# Reading mutations at the interface of a minibinder and Cas2

A phenylalanine stands out on one β-strand of the target, the CRISPR-associated endoribonuclease Cas2, at the head of a run of hydrophobic residues. A 63-residue minibinder lays one of its own strands alongside it.

Target sequence: MKTRRRRYLVAYDIREPGRLRRICKLMEAHGERLQYSVFICDLNRSELIHLRAAGEKIMNLAVDSVVIVDLGEIGEDRFIFVGHHEDLPTRGPQIV

Starting binder: GPPPDLSEERLDPETGRVEVFSPDDPDGPPYLEINRDADGTLHVLDLLDPAAVAAAERFRAAQ

This is the structural model for those sequences.
């Protein structure tokens, strides 16, 4: 198994509060929150496959959405977020 | 690639822009756009917000 990790941005929109809580717990186990429904996850291939499989078991893919964007090598990435989700504190309640 | 029924991402190879579309409206406008500026900073634009739409337009005018 390759141990080299890549950086992924994961953004989601989960329509049901119970599934949202479970997705947030899953995401916190794999990465760090950047915004309301956005995480950065540094994962090797095996970890990415696991995260996708676990997420698919939680999500109702008919109404929920998730995007995973491969950002490349782990580096000093800087992010600027533009949108209305700025009311979420860094470690706030499950409003995501 | 991502499973069916997830949001679809589209990469523009000339600009590096990523546009994300709802699986419920794949022919509609994207709801999220990611642009990298000249300094390498990633701008994540929630296109439901008019300020993010204006920012996206500025990227397109510069590119």
């Amino acid at each position: 198994m390759k141990t080299r990790r890549r950086r992924y941005l994961v953004a989601y929109d989960i329509r049901e509060p119970g599934r949202l809580r479970r997705i947030c717990k899953l995401m916190e186990a794999h990465g760090e929150r950047l915004q309301y429904s956005v995480f950065i996850c540094d994962l090797n291939r095996s970890e990415l496959i696991h995260l996708r499989a676990a997420g698919e078991k939680i999500m109702n893919l008919a109404v929920d959405s998730v995007v995973i964007v491969d950002l490349g090598e782990i580096g000093e990435d800087r992010f600027i977020f533009v949108g209305h989700h700025e009311d979420l504190p860094t470690r706030g309640p499950q409003i995501v | 690639g991502p499973p069916p029924d997830l949001s679809e991402e589209r990469l523009d190879p000339e600009t590096g822009r990523v546009e994300v579309f709802s699986p419920d409206d794949p022919d509609g406008p994207p709801y999220l756009e990611i642009n990298r500026d000249a300094d390498g900073t990633l701008h994540v634009l929630d296109l439901l917000d008019p300020a993010a739409v204006a920012a996206a337009e500025r990227f397109r005018a510069a590119q």

That phenylalanine is target Phe79. Around it, the binder's fourth strand forms backbone hydrogen bonds with target Arg78, Ile80 and Val82, while its other strands rest against target Val66, Val67 and Val69. All structures here are computed, and every outcome is an assessment of a predicted interface, with nothing measured. Each mutant is built on and compared with the baseline, the best design up to that point.

## 1. Pro3Ser + Leu6Phe + Val44Ile

The binder's loop residue Pro3 rests on target Arg52, first-strand Leu6 on target Val66, and fourth-strand Val44 on target Phe81. The mutant comes out ahead in the prediction and becomes the baseline.

The binder shifts, and Phe6 spans target Arg52, Glu56, Met59, Val66 and Ile68. Ile44 adds target Leu9 and Phe79, while Ser3 only grazes target Leu61. Broader hydrophobic packing probably helps, although the mutations cannot be credited separately here.

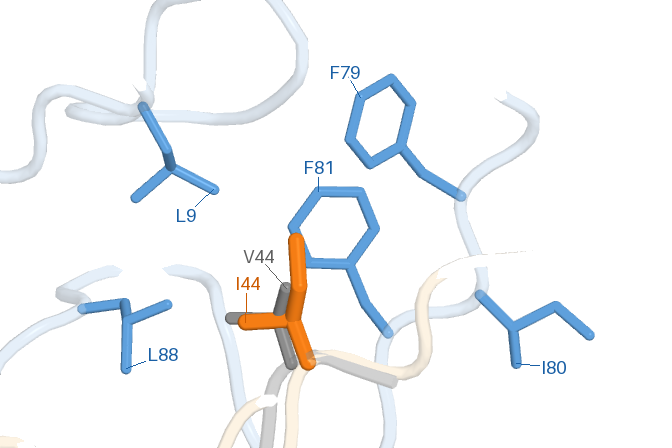
Val44Ile near target Leu9, Phe79 and Phe81, with the old side chain gray, the new one orange and target residues blue. Only one of the repeated predictions is pictured each time, with dashes for its possible hydrogen bonds; the description keeps to bonds found in a majority of the models.

## 2. Asp46Val

Binder Asp46, on the fourth strand, shares a backbone hydrogen bond with target Val82. Valine is predicted to impair binding severely, so aspartate stays.

The mutant cannot be placed reliably on the target. Valine could in principle make the same backbone bond, so the contacts leave the loss unexplained.

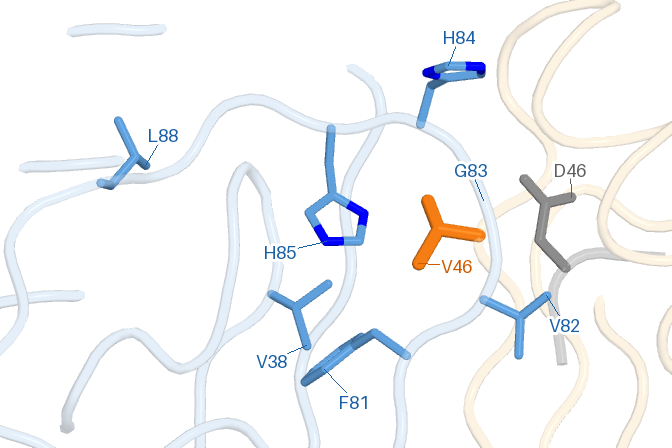
Asp46Val beside target Phe81, Val82 and Gly83.

## 3. Leu42Ile

On the same strand, binder Leu42 touches target Leu71, Asp77 and Phe79 and pairs with the backbone of target Arg78 and Ile80. Isoleucine is predicted to improve binding and is carried forward.

Ile42 keeps the same partners, and additions elsewhere include a backbone bond from binder Leu11 to target Asp70. Side chains branched at the β-carbon favor strands, so isoleucine may steady the pairing while preserving hydrophobic contact.

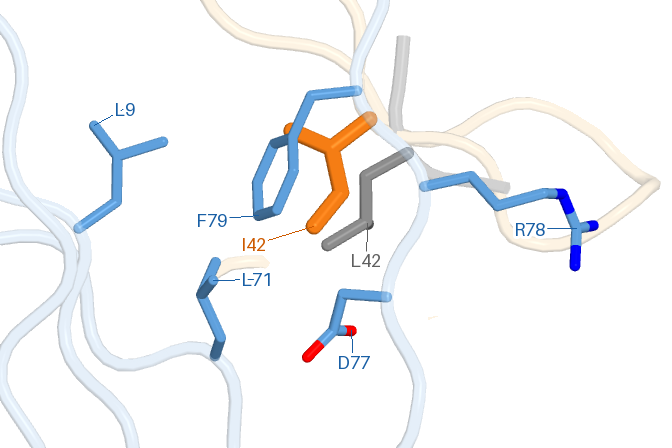
Leu42Ile among target Leu71, Asp77 and Phe79.

## 4. Phe6Asn

Binder Phe6 lies between the target helix bearing Arg52, Gly55 and Glu56 and the target strand bearing Val66 and Ile68. With asparagine, the design comes out behind in the prediction.

Asn6 hydrogen-bonds to the backbone of target Asp64 and Val66, but the binder moves, and its Ser7 and Glu9 unpair from target Ile68. A small polar group apparently cannot replace the ring as an anchor.

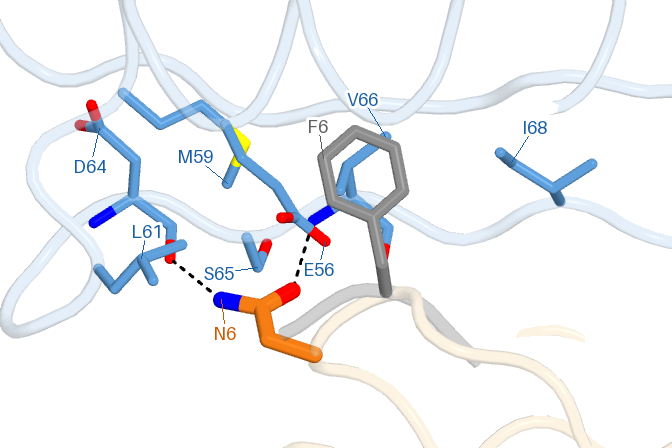
Phe6Asn with target Met59, Asp64, Val66 and Ile68.

## 5. Asp5Tyr + Asp49Ser + Ala52Trp

The binder's loop residue Asp5 touches target Leu61 and pairs with target Val66. Its Asp49, in another loop, meets target Gly83, and its helical Ala52 meets target Val82. Together the mutations are predicted to impair binding.

Tyr5 lies against target Glu56 and gives up the backbone bond, Ser49 has no lasting contact, and Trp52 only brushes target Gly83. Any of these losses could contribute.

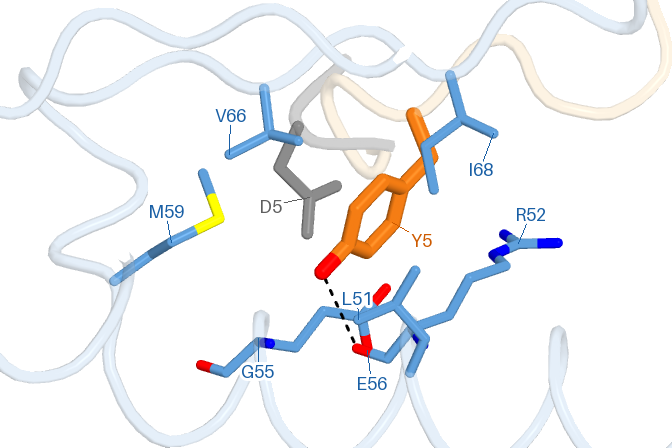
Asp5Tyr near target Glu56 and Val66, with the old binder overlaid on the new pose.

## 6. Leu45Arg

Binder Leu45 sits on the fourth strand against target Val82. The arginine mutant falls behind the baseline in the prediction.

Arg45 still touches that valine, but a charged side chain is probably a poorer partner for it. Binder Asp46 gains a hydrogen bond to target His85, while binder Asp5 loses its backbone bond to target Val66.

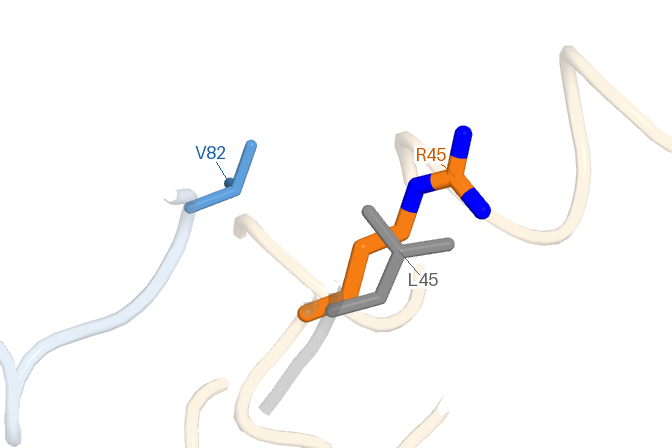
Leu45Arg next to target Val82.

## 7. Asp49His

From its loop, binder Asp49 leans on target Gly83. Histidine leaves predicted binding about the same, and the baseline stands.

His49 adds a hydrogen bond to that glycine's backbone, while the bond between binder Asp5 and target Val66 disappears. The two changes may offset each other.

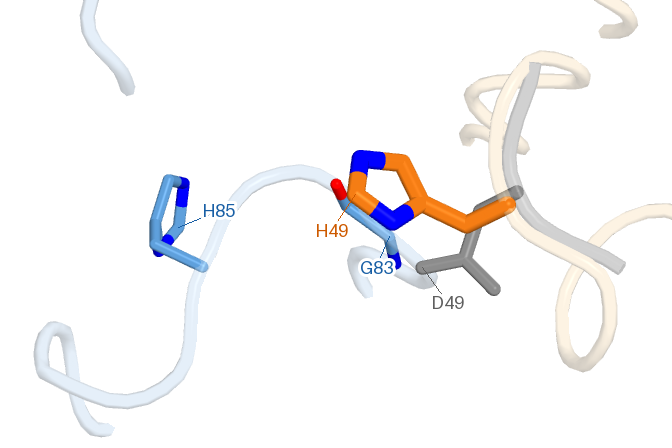
Asp49His beside target Gly83 and His85.

## 8. Glu8Asp + Val20Leu + Ala52Gly

On the first strand, binder Glu8 forms a salt bridge with target Arg45, close to the like charge of target Asp70. Second-strand Val20 touches target Val67, and helical Ala52 touches target Val82. The prediction puts this mutant behind.

The shorter Asp8 loses the bridge but keeps the repelling neighbor. Leu20 retains its partner, Gly52 scarcely reaches its own, and binder Glu9 unpairs from the target. Poorer charge balance or a helix loosened by glycine could be responsible.

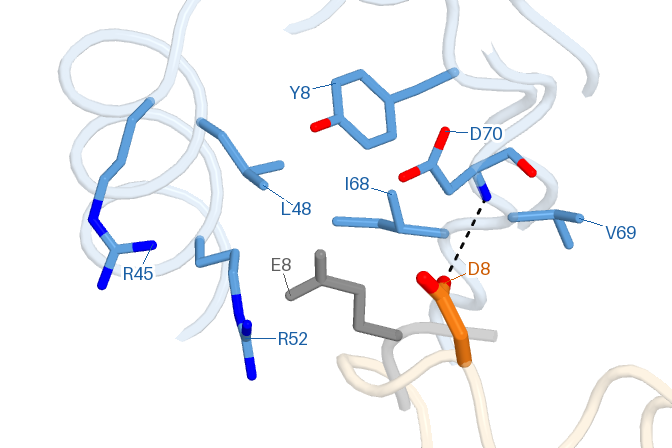
Glu8Asp with target Arg45, Arg52 and Asp70.

## 9. Asp24Glu

Binder Asp24 makes a salt bridge from a loop to target Arg15. The mutant draws level in the prediction and is not adopted.

Glu24 preserves the bridge and reaches target Val63, as binder Pro23 leaves target Asp64. The loop seems to accommodate either length of acidic side chain.

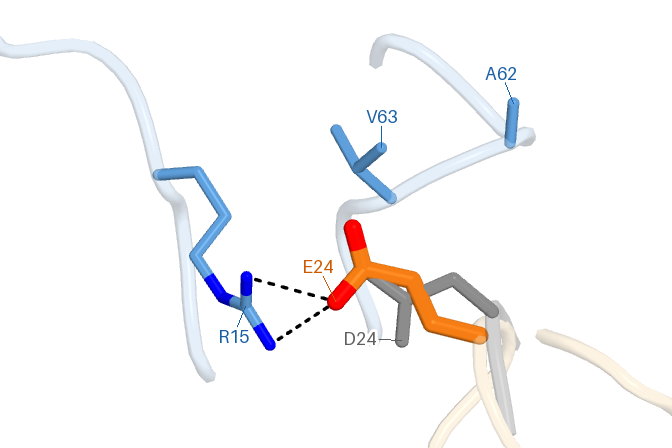
Asp24Glu near target Arg15 and Val63.

## 10. Ser22Leu + Pro23Arg + Ile42Leu

In that binder loop, Ser22 grazes target Arg15 and Pro23 rests on target Val63, Asp64 and Ser65. Binder Ile42 sits against target Leu71, Asp77 and Phe79. This combination comes out far behind in the prediction.

Leu22 finds no stable partner, Arg23 bonds to the backbone of target Leu61, and the first strand loses its bonds to target Ile68. Leu42 keeps its contacts but undoes mutant 3, and losing the rigid proline may add to the cost.

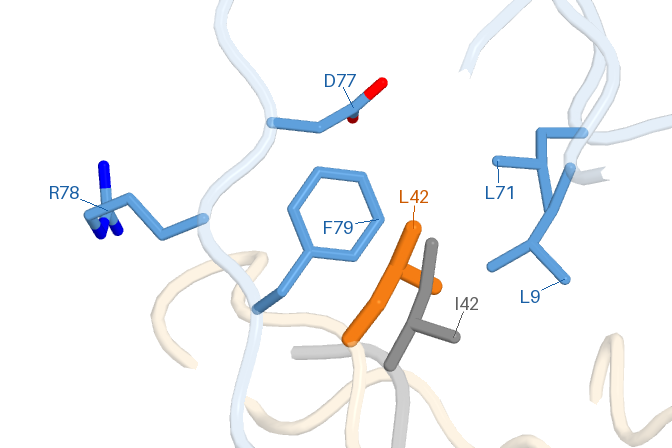
Ile42Leu among target Leu71, Asp77 and Phe79.

## 11. Ile42Asn

Binder Ile42 combines backbone pairing with hydrophobic contact to target Leu71 and Phe79. Asparagine is predicted to impair binding greatly.

No dependable pose emerges, so there are no new contacts to read. Asparagine is similar in size but polar and less inclined to form strands, which probably undermines both roles.

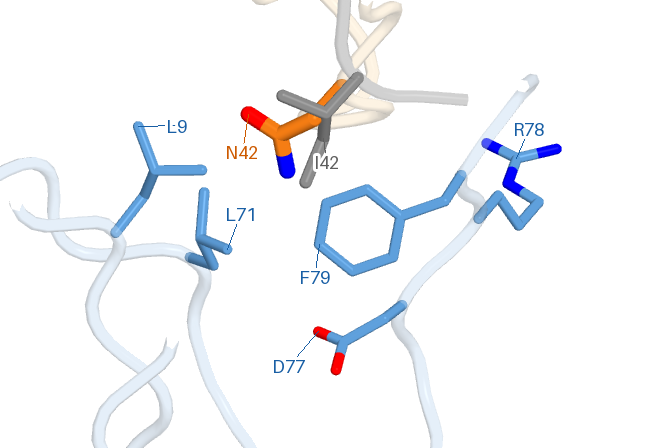
Ile42Asn with target Leu9, Leu71 and Phe79.

## 12. Ser7Val + Glu9Ala + Leu11Phe

Binder Ser7, Glu9 and Leu11, in and just beyond the first strand, pair with the target backbone at Ile68 and Asp70. Predicted binding hardly changes, and the baseline is retained.

Val7 now lies against target Ser65, Val66 and Val67, while Ala9 and Phe11 make no persistent contact. The new packing, with a salt bridge from binder Asp5 to target Arg52, may compensate for the lost pairing.

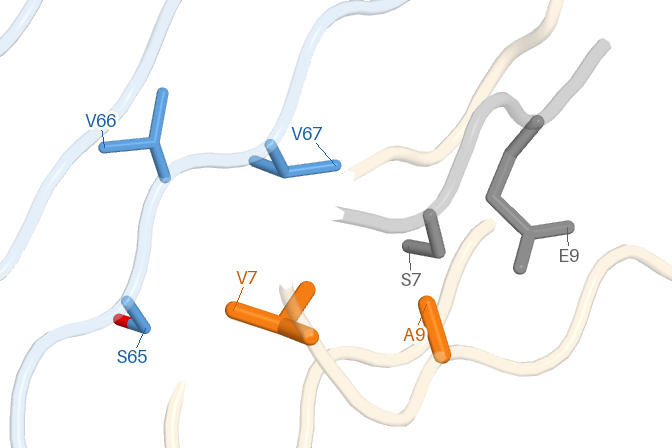
Ser7Val + Glu9Ala by target Ser65, Val66 and Val67, with the old binder overlaid on the new pose.

## 13. Glu9Arg

Binder Glu9 holds target Ile68 and Asp70 through backbone hydrogen bonds. Reversing its charge is about neutral in the prediction, so glutamate remains.

Arg9 makes the same bonds. Because they involve only the main chain, the side chain's charge probably matters little.

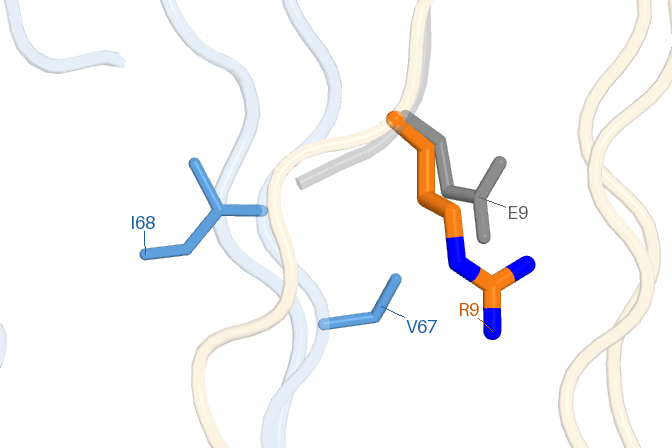
Glu9Arg beside target Val67 and Ile68.

## 14. Glu9Tyr + Arg10Asn + Ile42His

Next to the paired Glu9, binder Arg10 lightly touches target Asp70, while binder Ile42 contacts target Leu71, Asp77 and Phe79. These mutations are predicted to impair binding.

Tyr9 loses its backbone bonds and Asn10 has no regular partner. His42 hydrogen-bonds to target Asp77 but leaves target Leu71. This fits a hydrophobic preference at position 42, though the loosened first strand could also explain it.

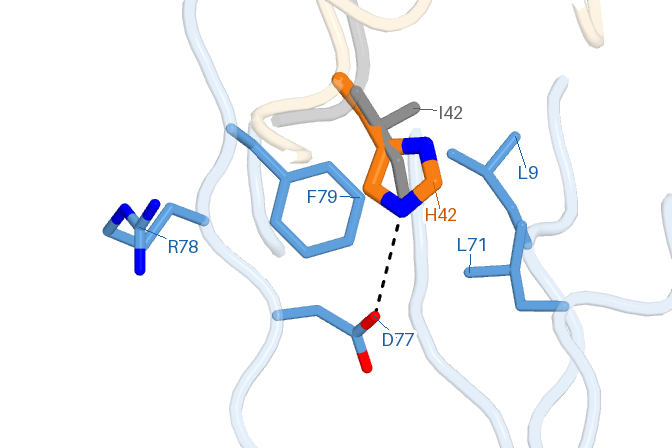
Ile42His near target Leu71, Asp77 and Phe79.

## 15. Ile44Leu

Binder Ile44 nestles against target Leu9, Phe79 and Phe81. Leucine comes out neither ahead nor behind in the prediction and is not kept.

Leu44 exchanges target Phe79 for target Val38 and preserves the backbone pairing. This hydrophobic patch appears to accept either shape.

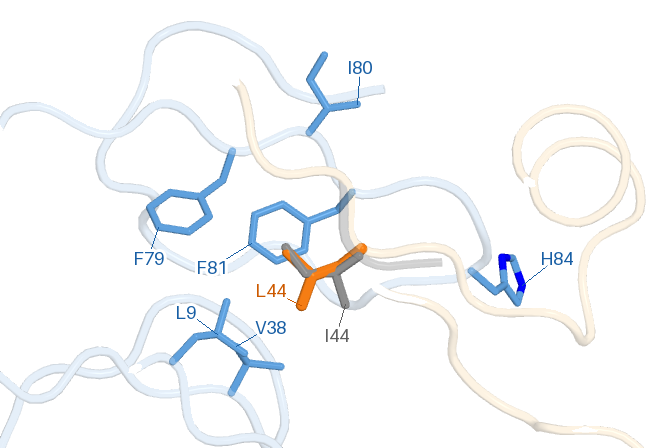
Ile44Leu among target Leu9, Val38, Phe79 and Phe81.

## 16. Asp5Arg

Just before the first strand, binder Asp5 touches target Leu61 and pairs with target Val66. Arginine is predicted to improve binding and joins the baseline.

Arg5 keeps that pairing and stretches along the target from Leu61 to Ser65, hydrogen-bonding to the backbone of Val63 and Asp64. Its length and hydrogen-bond donors probably suit this loop's carbonyls, and removing a negative charge near target Asp64 may also help.

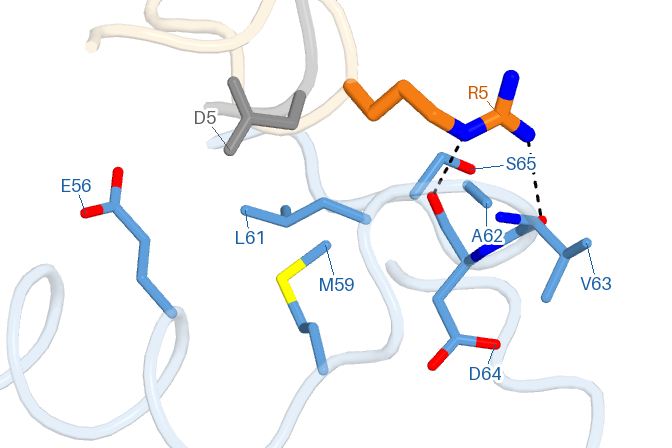
Asp5Arg alongside target Leu61, Ala62, Val63, Asp64 and Ser65.

## 17. Phe6His + Ser7Val + Ile44Met

Binder Phe6 bridges the target's helix and strand, binder Ser7 pairs with target Val66 and Ile68, and binder Ile44 touches target Leu9 and Phe81. The prediction places the mutant far behind.

Val7 and Met44 preserve their predecessors' contacts, whereas His6 makes only a hydrogen bond to target Glu56. Binder Arg5 also loses its bonds to the target loop. Lost packing at position 6 is the likeliest cause, though it is not isolated here.

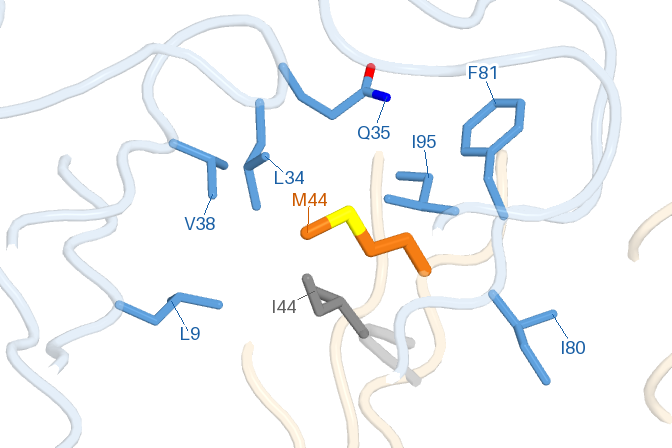
Ile44Met with target Leu9, Ile80 and Phe81.

## 18. Ile44Val

This mutation returns binder Ile44, which contacts target Leu9 and Phe81, to its starting identity. Predicted binding is essentially unchanged, and isoleucine stays.

Val44 lets go of target Leu9 but retains target Phe81 and the backbone pairing. This suggests that the gain in mutant 1 owes more to its other mutations, most plausibly Leu6Phe.

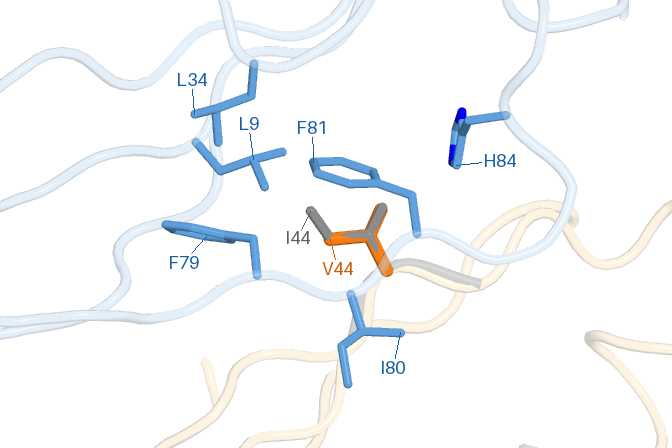
Ile44Val near target Leu9, Phe79 and Phe81.

## 19. Arg5Leu + Phe6Ile + Ile42Met

Binder Arg5 follows the target loop around Val63, binder Phe6 reaches from target Arg52 to Ile68, and binder Ile42 meets target Asp77 and Phe79. The mutations are predicted to impair binding sharply.

Leu5 still touches the loop, but its side chain cannot hydrogen-bond. Ile6 merely skims target Arg52 and Val66, and the first strand unpairs from target Ile68. Met42 stays packed and paired, so the visible losses point toward positions 5 and 6, without clearing methionine.

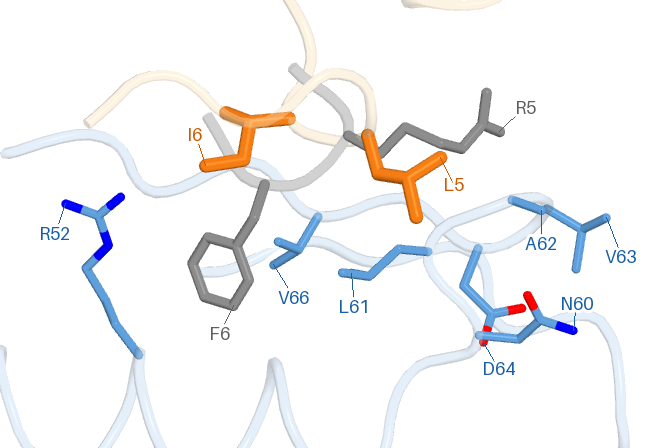
Arg5Leu + Phe6Ile with target Arg52, Leu61, Asp64 and Val66.

## The best design and what Cas2 favors

Mutant 16 is the best overall and comes out far ahead of the starting binder in the prediction. It carries Pro3Ser + Asp5Arg + Leu6Phe + Leu42Ile + Val44Ile.

Final binder: GPSPRFSEERLDPETGRVEVFSPDDPDGPPYLEINRDADGTIHILDLLDPAAVAAAERFRAAQ

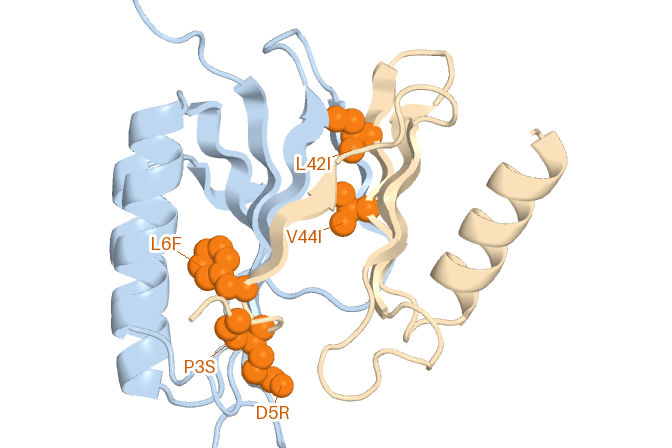
The final complex, with the target pale blue, the binder pale orange and side chains that differ from the start as orange spheres.

The confidently predicted interface rests on two stretches of backbone pairing: binder positions 5 to 11 with target Val66, Ile68 and Asp70, and binder positions 42 to 46 with target Arg78, Ile80 and Val82.

Along the first stretch, the predictions favor arginine at position 5, to hydrogen-bond with the target loop, and phenylalanine at 6, to pack between helix and strand. Along the second, they favor hydrophobic, β-branched isoleucine at 42 against target Phe79, leucine over arginine at 45, and aspartate over valine at 46. There is more freedom at binder position 44, which accepts valine, isoleucine or leucine, and the single mutations tried at 9, 24 and 49 are tolerated.

The predictions argue against giving up the phenyl ring at 6 or placing polar side chains at 42 and 45. In these models, a new hydrogen bond is a poor trade for hydrophobic packing at the anchoring positions.